Engineer: The target is 2-iminobutanoate/2-iminopropanoate deaminase: MFKVIQTNKVASPLGPYVQGSIFNNIMFISGQIGLNKKYNFLNKNITEETMFILNNINHILQEGEFKVNNIIKTTVYVTDIHDLKKINIAYENFFLNHNSKFPTRSCVQVVNLPYGANLEIEAIAMKNL

The starting minibinder has 87 residues: SAEAAEKEALDTELLALLDRALQKIDEEDGGKPTDESEAQRRRLERKRRGIRQQKADAAAGNTNPAKSYSLQERRVILNYVRDHYLQ

Here is the predicted structure of the unmutated complex.
Amino acid sequence: MFKVIQTNKVASPLGPYVQGSIFNNIMFISGQIGLNKKYNFLNKNITEETMFILNNINHILQEGEFKVNNIIKTTVYVTDIHDLKKINIAYENFFLNHNSKFPTRSCVQVVNLPYGANLEIEAIAMKNL
Amino acid sequence: SAEAAEKEALDTELLALLDRALQKIDEEDGGKPTDESEAQRRRLERKRRGIRQQKADAAAGNTNPAKSYSLQERRVILNYVRDHYLQ
Repeated sequence: MFKVIQTNKVASPLGPYVQGSIFNNIMFISGQIGLNKKYNFLNKNITEETMFILNNINHILQEGEFKVNNIIKTTVYVTDIHDLKKINIAYENFFLNHNSKFPTRSCVQVVNLPYGANLEIEAIAMKNL
Repeated sequence: SAEAAEKEALDTELLALLDRALQKIDEEDGGKPTDESEAQRRRLERKRRGIRQQKADAAAGNTNPAKSYSLQERRVILNYVRDHYLQ
């Protein structure tokens, strides 16, 4: 069954997309950037920005009754690959703090991200049936 | 058009703010950059290069909406620079 997921704990979409969608036991989570609900980037560094983004992914998971350990894939988009070491530290802590194994992952450097963001993360989650 | 004029004004202001923010990082470093200050410099320089390119494209008549920031995106970037570096 198909279900749209939206939560008021995360910034409303700024374009023609939804925050998440569920088909059966699989959830697709739209890429999250470091914008808060008032559309400001308030995180002081890439470590805080990584945690903010991953916490927003968790808000979307929770709205759909998924958990962090259901994440099976992430894609990490950066505008500066030099940030990856600090991103990895925050990323690792996030999954460990949620008692989760690490999902599969791609990481790529891109020319630009929406709103001049430094980091965007999208995720796919799957519940056990 | 009115939108193009507003974009030009925002780009002019944003470039001035980016130059001030980069100068402030240089002054605070005092010739001894840290990993964080270098990351912030690269981030600001990338934003400045992008805005400069968009101004150059507009001046040459090469306005591709798919490659240009919207007015809202420009305002978000401007607020970011002001709030993180100039307050």

Where do they meet?

Analyst: Mostly on target loops. Binder helix 2 faces a polar patch including the target's T79, D80, H82, D83, K86 and N118. Helix 3 lies against the target's F41, Y115 and G116. All structures and outcomes here are predictions, with no measured affinities behind them.

Engineer: What does the binder substitution G50F do?

Analyst: G50, in helix 2, has no stable contact with the target. Phenylalanine there is predicted to be helpful. Its ring packs against the target's N112, as Y69 in a binder loop now does too, probably burying surface that glycine leaves open. This becomes the best design so far.

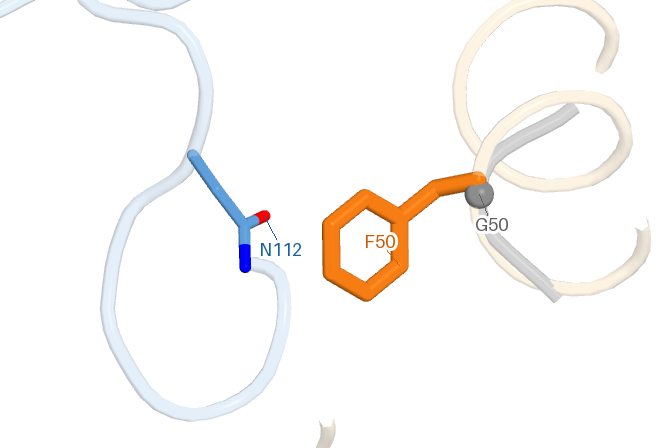
G50F beside the target's N112, with the old side chain gray, the new one orange and target residues blue. Only one of the repeated predictions is pictured each time, with dashes for its possible hydrogen bonds; the description keeps to bonds found in a majority of the models.

Engineer: And adding E36D/R43E/H84N?

Analyst: In helix 2, E36 forms a salt bridge with the target's K86, while R43 forms one with D83 and rests on N118. H84, in helix 3, touches L42 and hydrogen-bonds to the F41 backbone. The combination is computed to be favorable and is kept. D36 retains its bridge, N84 retains its bond, and E43 hydrogen-bonds to N118. The binder's R46 gains links to D80 and N118, which may outweigh bonds lost elsewhere, but no single substitution can take the credit.

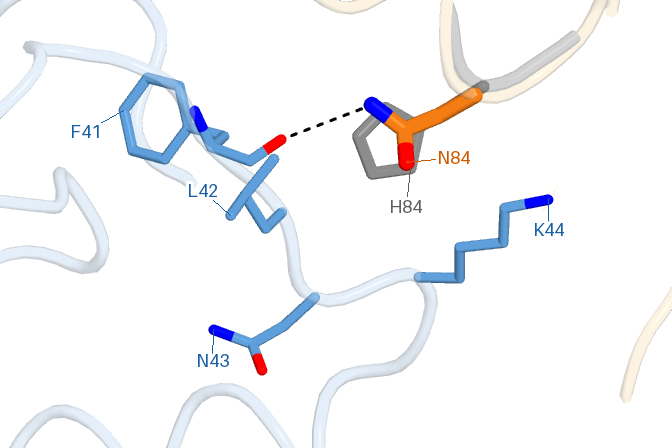
H84N with the target's F41, L42, N43 and K44.

Engineer: What about going back with D36E?

Analyst: D36 pairs with the target's K86. With glutamate restored, the modelled interaction gets stronger, making G50F/R43E/H84N the best design so far. Yet E36 only grazes K86. Elsewhere the binder's K47 settles against G116 and N84 bonds to the K44 backbone, while Y69 and V76 each lose a contact. These shifts offer no clear explanation.

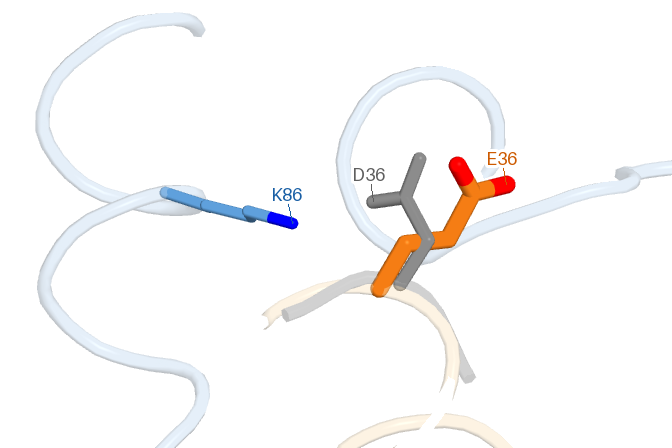
D36E near the target's K86.

Engineer: How does E73Q fare?

Analyst: E73, in helix 3, lies against the target's Y115 and hydrogen-bonds to its backbone. The candidate is predicted to bind much more weakly. Q73 keeps the bond but packs on F41 instead, and the binder's N84 loses its bond to K44. A charged carboxylate may be the better partner for that backbone.

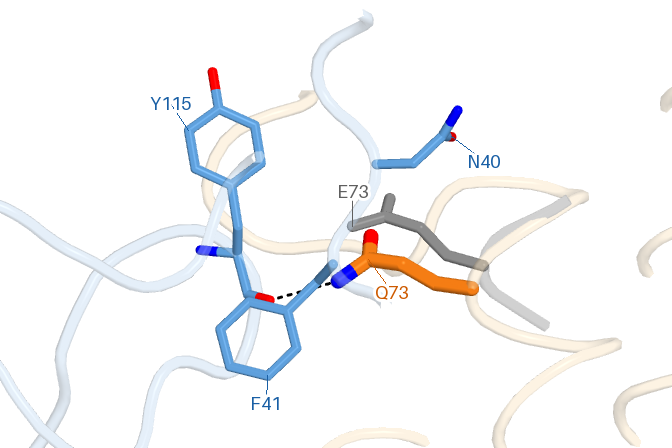
E73Q with the target's N40, F41 and Y115, the old binder overlaid on the new pose.

Engineer: Suppose we take Y69F/V76L/Y80N.

Analyst: Y69 packs against and hydrogen-bonds to the target's N112. In helix 3, V76 touches Y115 and Y80 touches F41. This set is far inferior by the score. All three keep their packing partners, and L76 also reaches Y39, but the binder's R46, K47 and N84 each lose a polar link, as does position 69. The altered side chains may seat the binder differently.

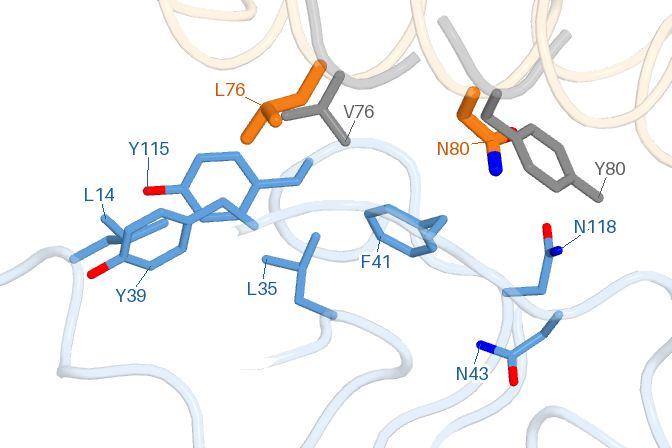
V76L/Y80N among the target's L14, L35, Y39, F41, N43, Y115 and N118.

Engineer: What happens with E36Y?

Analyst: E36 just brushes the target's K86. Tyrosine is predicted to be very harmful. It makes only glancing contact with K44 and N45, and the binder's N84 loses its backbone bond, though Y69 and V76 regain contacts. An acid may suit this lysine-bearing edge better, but the contacts hardly explain so large a drop.

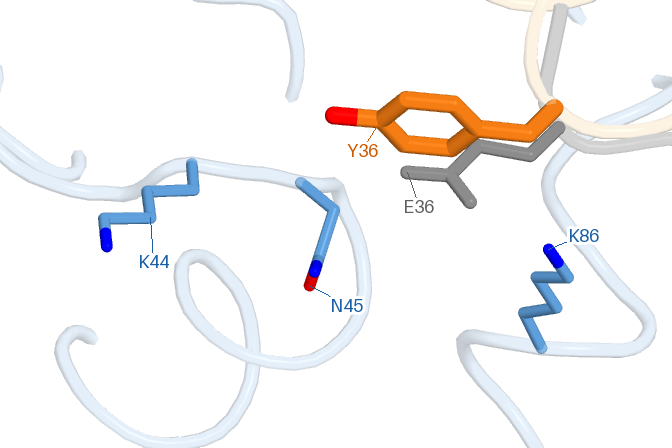
E36Y with the target's K44, N45 and K86.

Engineer: And R46Q/F50V/E73Q?

Analyst: R46, in helix 2, hydrogen-bonds to the target's T79 and N118 and forms a salt bridge with D80. F50 covers N112, and E73 holds Y115. The result is computed to be highly unfavorable, with no reliable placement of the binder. E73Q is costly alone, so the other two cannot be judged here.

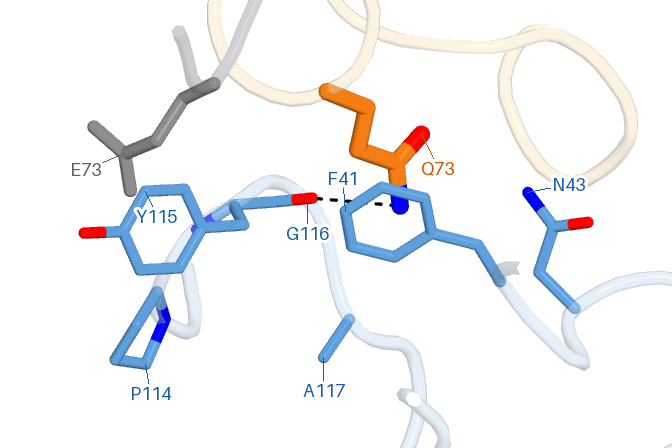
E73Q with the target's F41, N43, P114, Y115, G116 and A117.

Engineer: What comes of R46A/Y69A/I77V?

Analyst: R46 ties together the target's T79, D80 and N118, Y69 meets N112, and I77 in helix 3 rests on Y115 and G116. The modelled interaction gets much weaker, and the binding arrangement becomes uncertain. Trimming three side chains probably removes too much contact, though the blame cannot be divided.

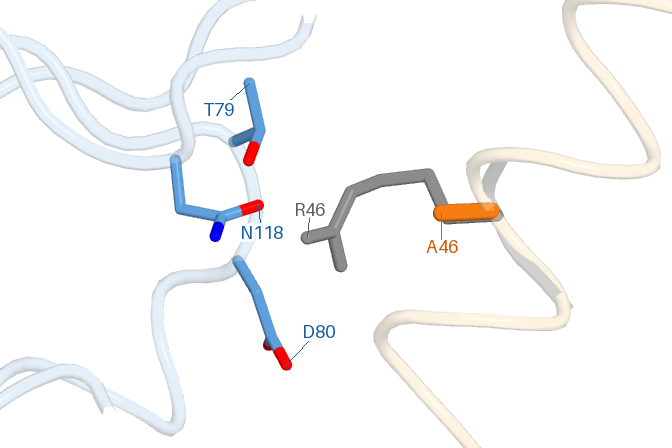
R46A with the target's T79, D80 and N118, the variant overlaid on the earlier pose.

Engineer: How about E73D?

Analyst: E73 reaches the backbone of the target's Y115. Aspartate is far inferior by the score and yields no dependable pose. It has the same charge but is one carbon shorter, which suggests that reach matters too.

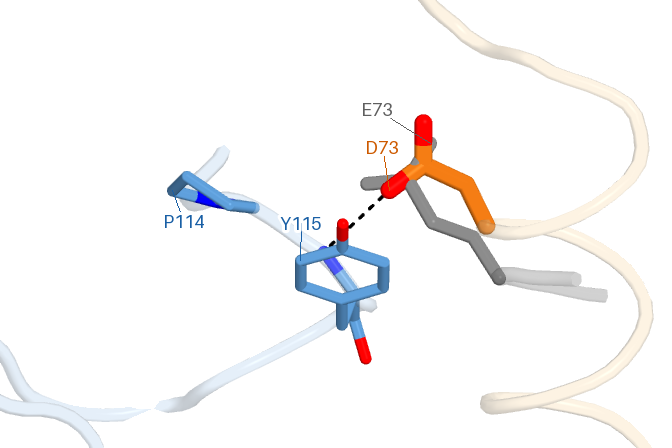
E73D beside the target's P114 and Y115.

Engineer: And R46S?

Analyst: R46 spans the target's T79, D80 and N118. This candidate is predicted to bind far more weakly. Serine makes no lasting contact, presumably because it lacks both the length and the positive charge to engage that patch.

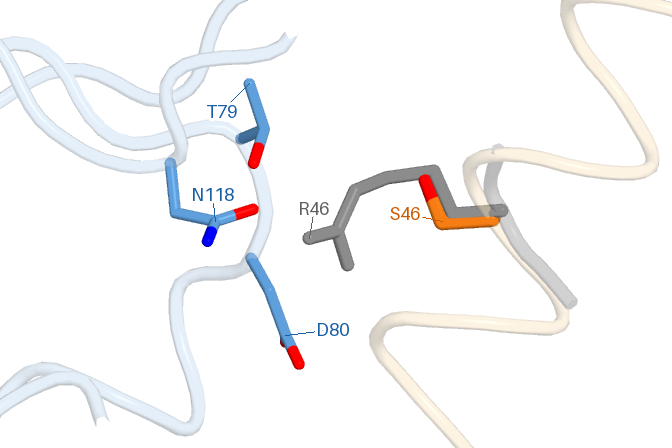
R46S with the target's T79, D80 and N118.

Engineer: What does Y69F do alone?

Analyst: Y69 offers the target's N112 both packing and a hydrogen bond. Removing its hydroxyl is predicted to be harmless, with no real gain, so tyrosine stays. F69 packs against N112 and G116, suggesting that the ring matters more than the bond. The earlier triple's loss therefore probably involves V76L, Y80N or the combination.

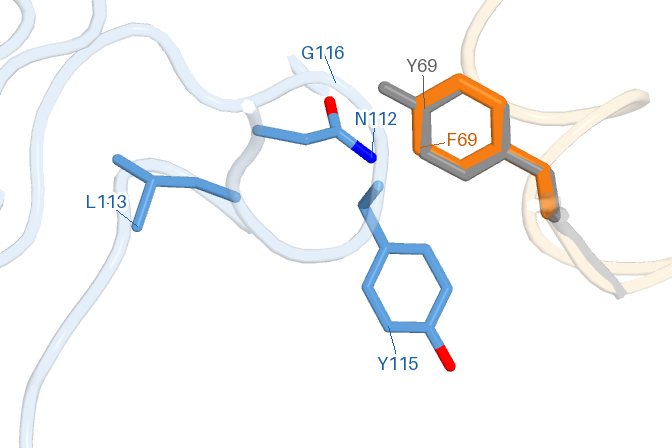
Y69F with the target's N112, L113, Y115 and G116.

Engineer: What about I77D?

Analyst: I77 sits against the target's Y115 and G116. The substitution is computed to be strongly unfavorable, and the binder finds no well-defined position. Burying a charge against an aromatic ring and a glycine likely costs hydration without supplying a partner.

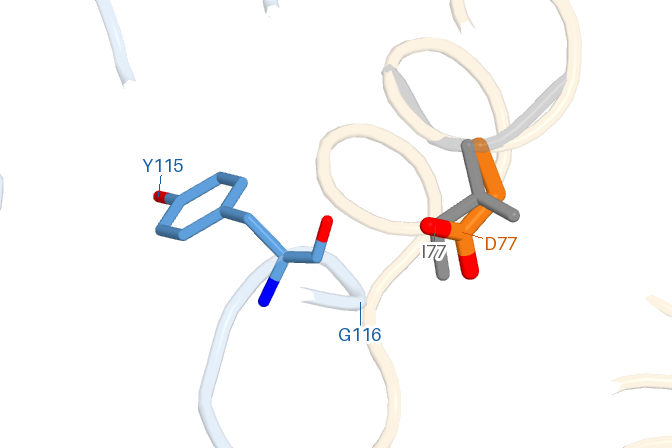
I77D with the target's Y115 and G116, the variant overlaid on the earlier pose.

Engineer: And Y69I/Q72E/E73D together?

Analyst: Y69 contacts the target's N112, while Q72 and E73 in helix 3 contact Y115. Together they are predicted to be very harmful. I69 scarcely reaches N112. E72 and D73 still touch Y115, but the backbone bond is gone, consistent with aspartate being too short. Since E73D is damaging alone, the other two remain unresolved.

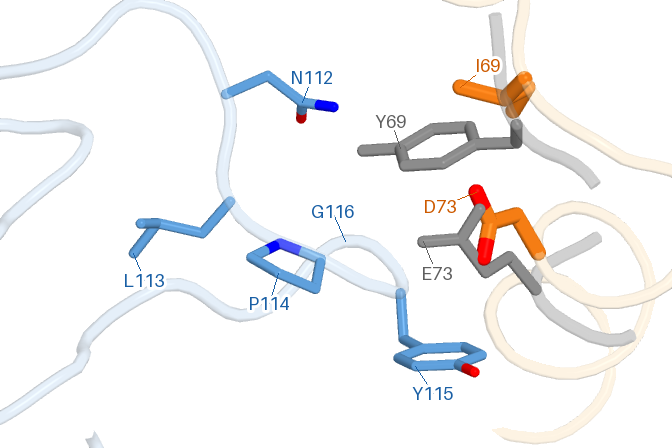
Y69I/E73D with the target's N112, L113, P114, Y115 and G116.

Engineer: How does E73L compare?

Analyst: E73 both packs on and bonds to the target's Y115. With leucine, the modelled interaction gets far weaker and no trustworthy pose emerges. Leucine could offer packing but no side-chain hydrogen bond, so packing alone seems insufficient.

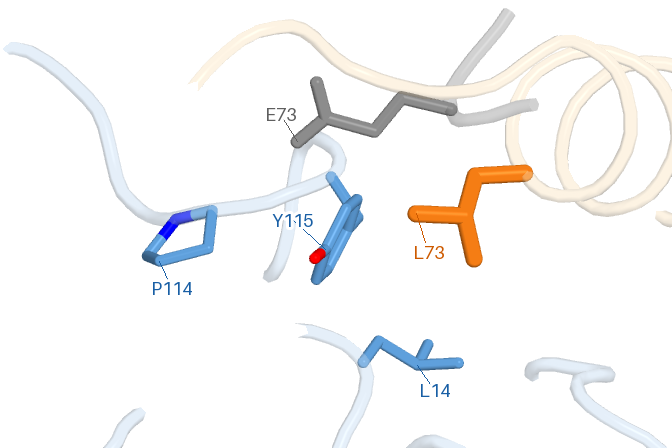
E73L with the target's L14, P114 and Y115.

Engineer: And I77V by itself?

Analyst: I77 covers the target's Y115 and G116. Valine is about level by the score, and isoleucine stays. V77 still touches Y115, and the binder's Y69 gains a bond to the G116 backbone. Unlike aspartate, valine keeps the contact nonpolar, which is apparently enough.

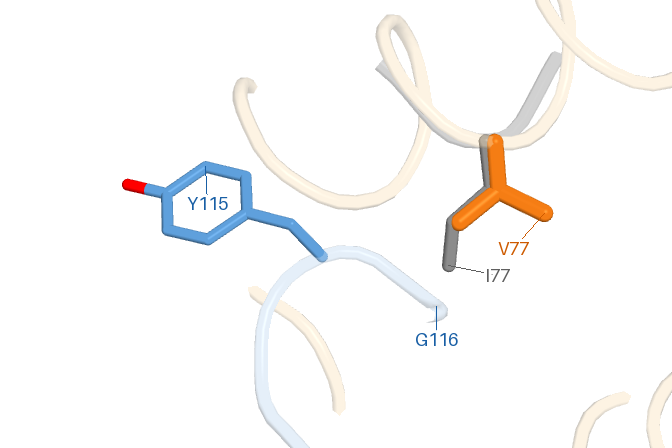
I77V beside the target's Y115 and G116.

Engineer: What of R46K/E73D/V76L?

Analyst: R46 binds the target's T79, D80 and N118, while E73 and V76 meet Y115. Binding is predicted to be much weaker, with the binder's placement unresolved. Lysine keeps the charge but has fewer hydrogen-bonding groups than arginine. Still, E73D could account for the loss by itself.

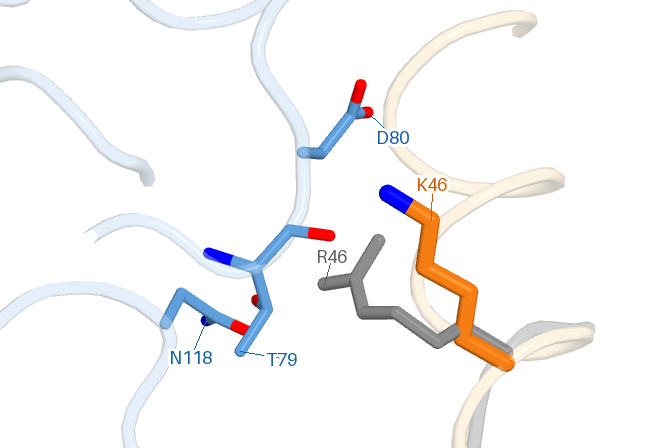
R46K with the target's T79, D80 and N118, the variant overlaid on the earlier pose.

Engineer: And R42Q?

Analyst: R42, in helix 2, forms a salt bridge with the target's D80 and leans on H82. Glutamine is computed to be very unfavorable. It holds no persistent contact, and the binder's N84 loses its bond to K44. A shorter, neutral side chain probably cannot anchor this acidic patch.

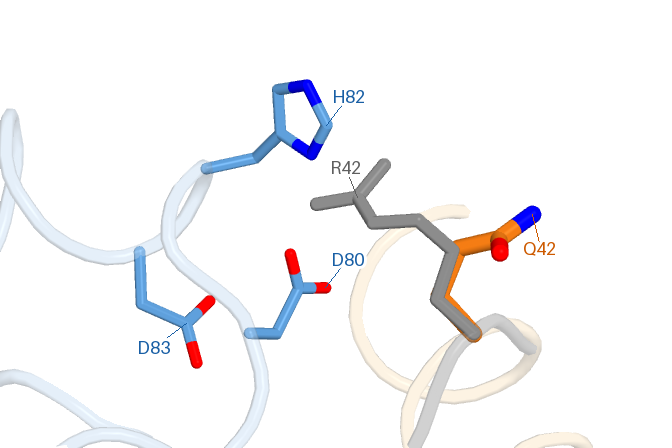
R42Q with the target's D80, H82 and D83.

Engineer: Which design comes out best overall?

Analyst: G50F/R43E/H84N, which has a confidently modelled interface and is predicted to bind much more tightly than the start: SAEAAEKEALDTELLALLDRALQKIDEEDGGKPTDESEAQRRELERKRRFIRQQKADAAAGNTNPAKSYSLQERRVILNYVRDNYLQ

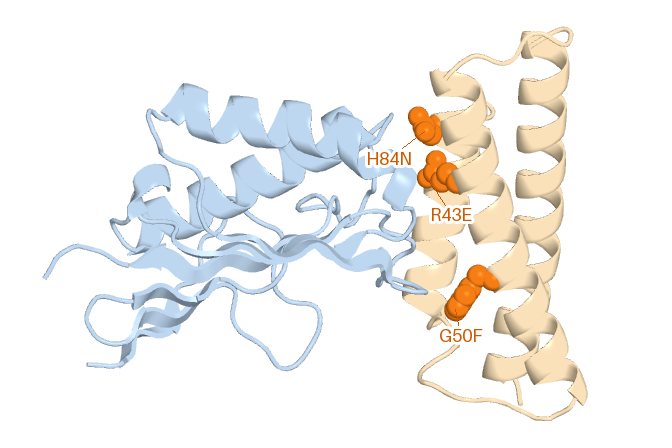
The final complex, with the target pale blue, the binder pale orange and side chains that differ from the start as orange spheres.

Engineer: So what does this target want from a binder?

Analyst: The predictions favor arginines at binder positions 42 and 46, converging on the target's D80 and reaching H82, T79 and N118. At the target's Y115, they favor glutamate at binder position 73, apparently for both charge and reach, and a nonpolar residue at 77, either isoleucine or valine. Around the target's N112, they favor phenylalanine at 50 and either tyrosine or phenylalanine at 69.

The binder's E43, K47, Q72, V76, Y80 and N84 complete the interface, though their individual worth is untested. Position 36 does best as glutamate despite little contact. The predictions argue against short or neutral replacements for the two arginines, glutamine, aspartate or leucine at 73, aspartate at 77 and tyrosine at 36.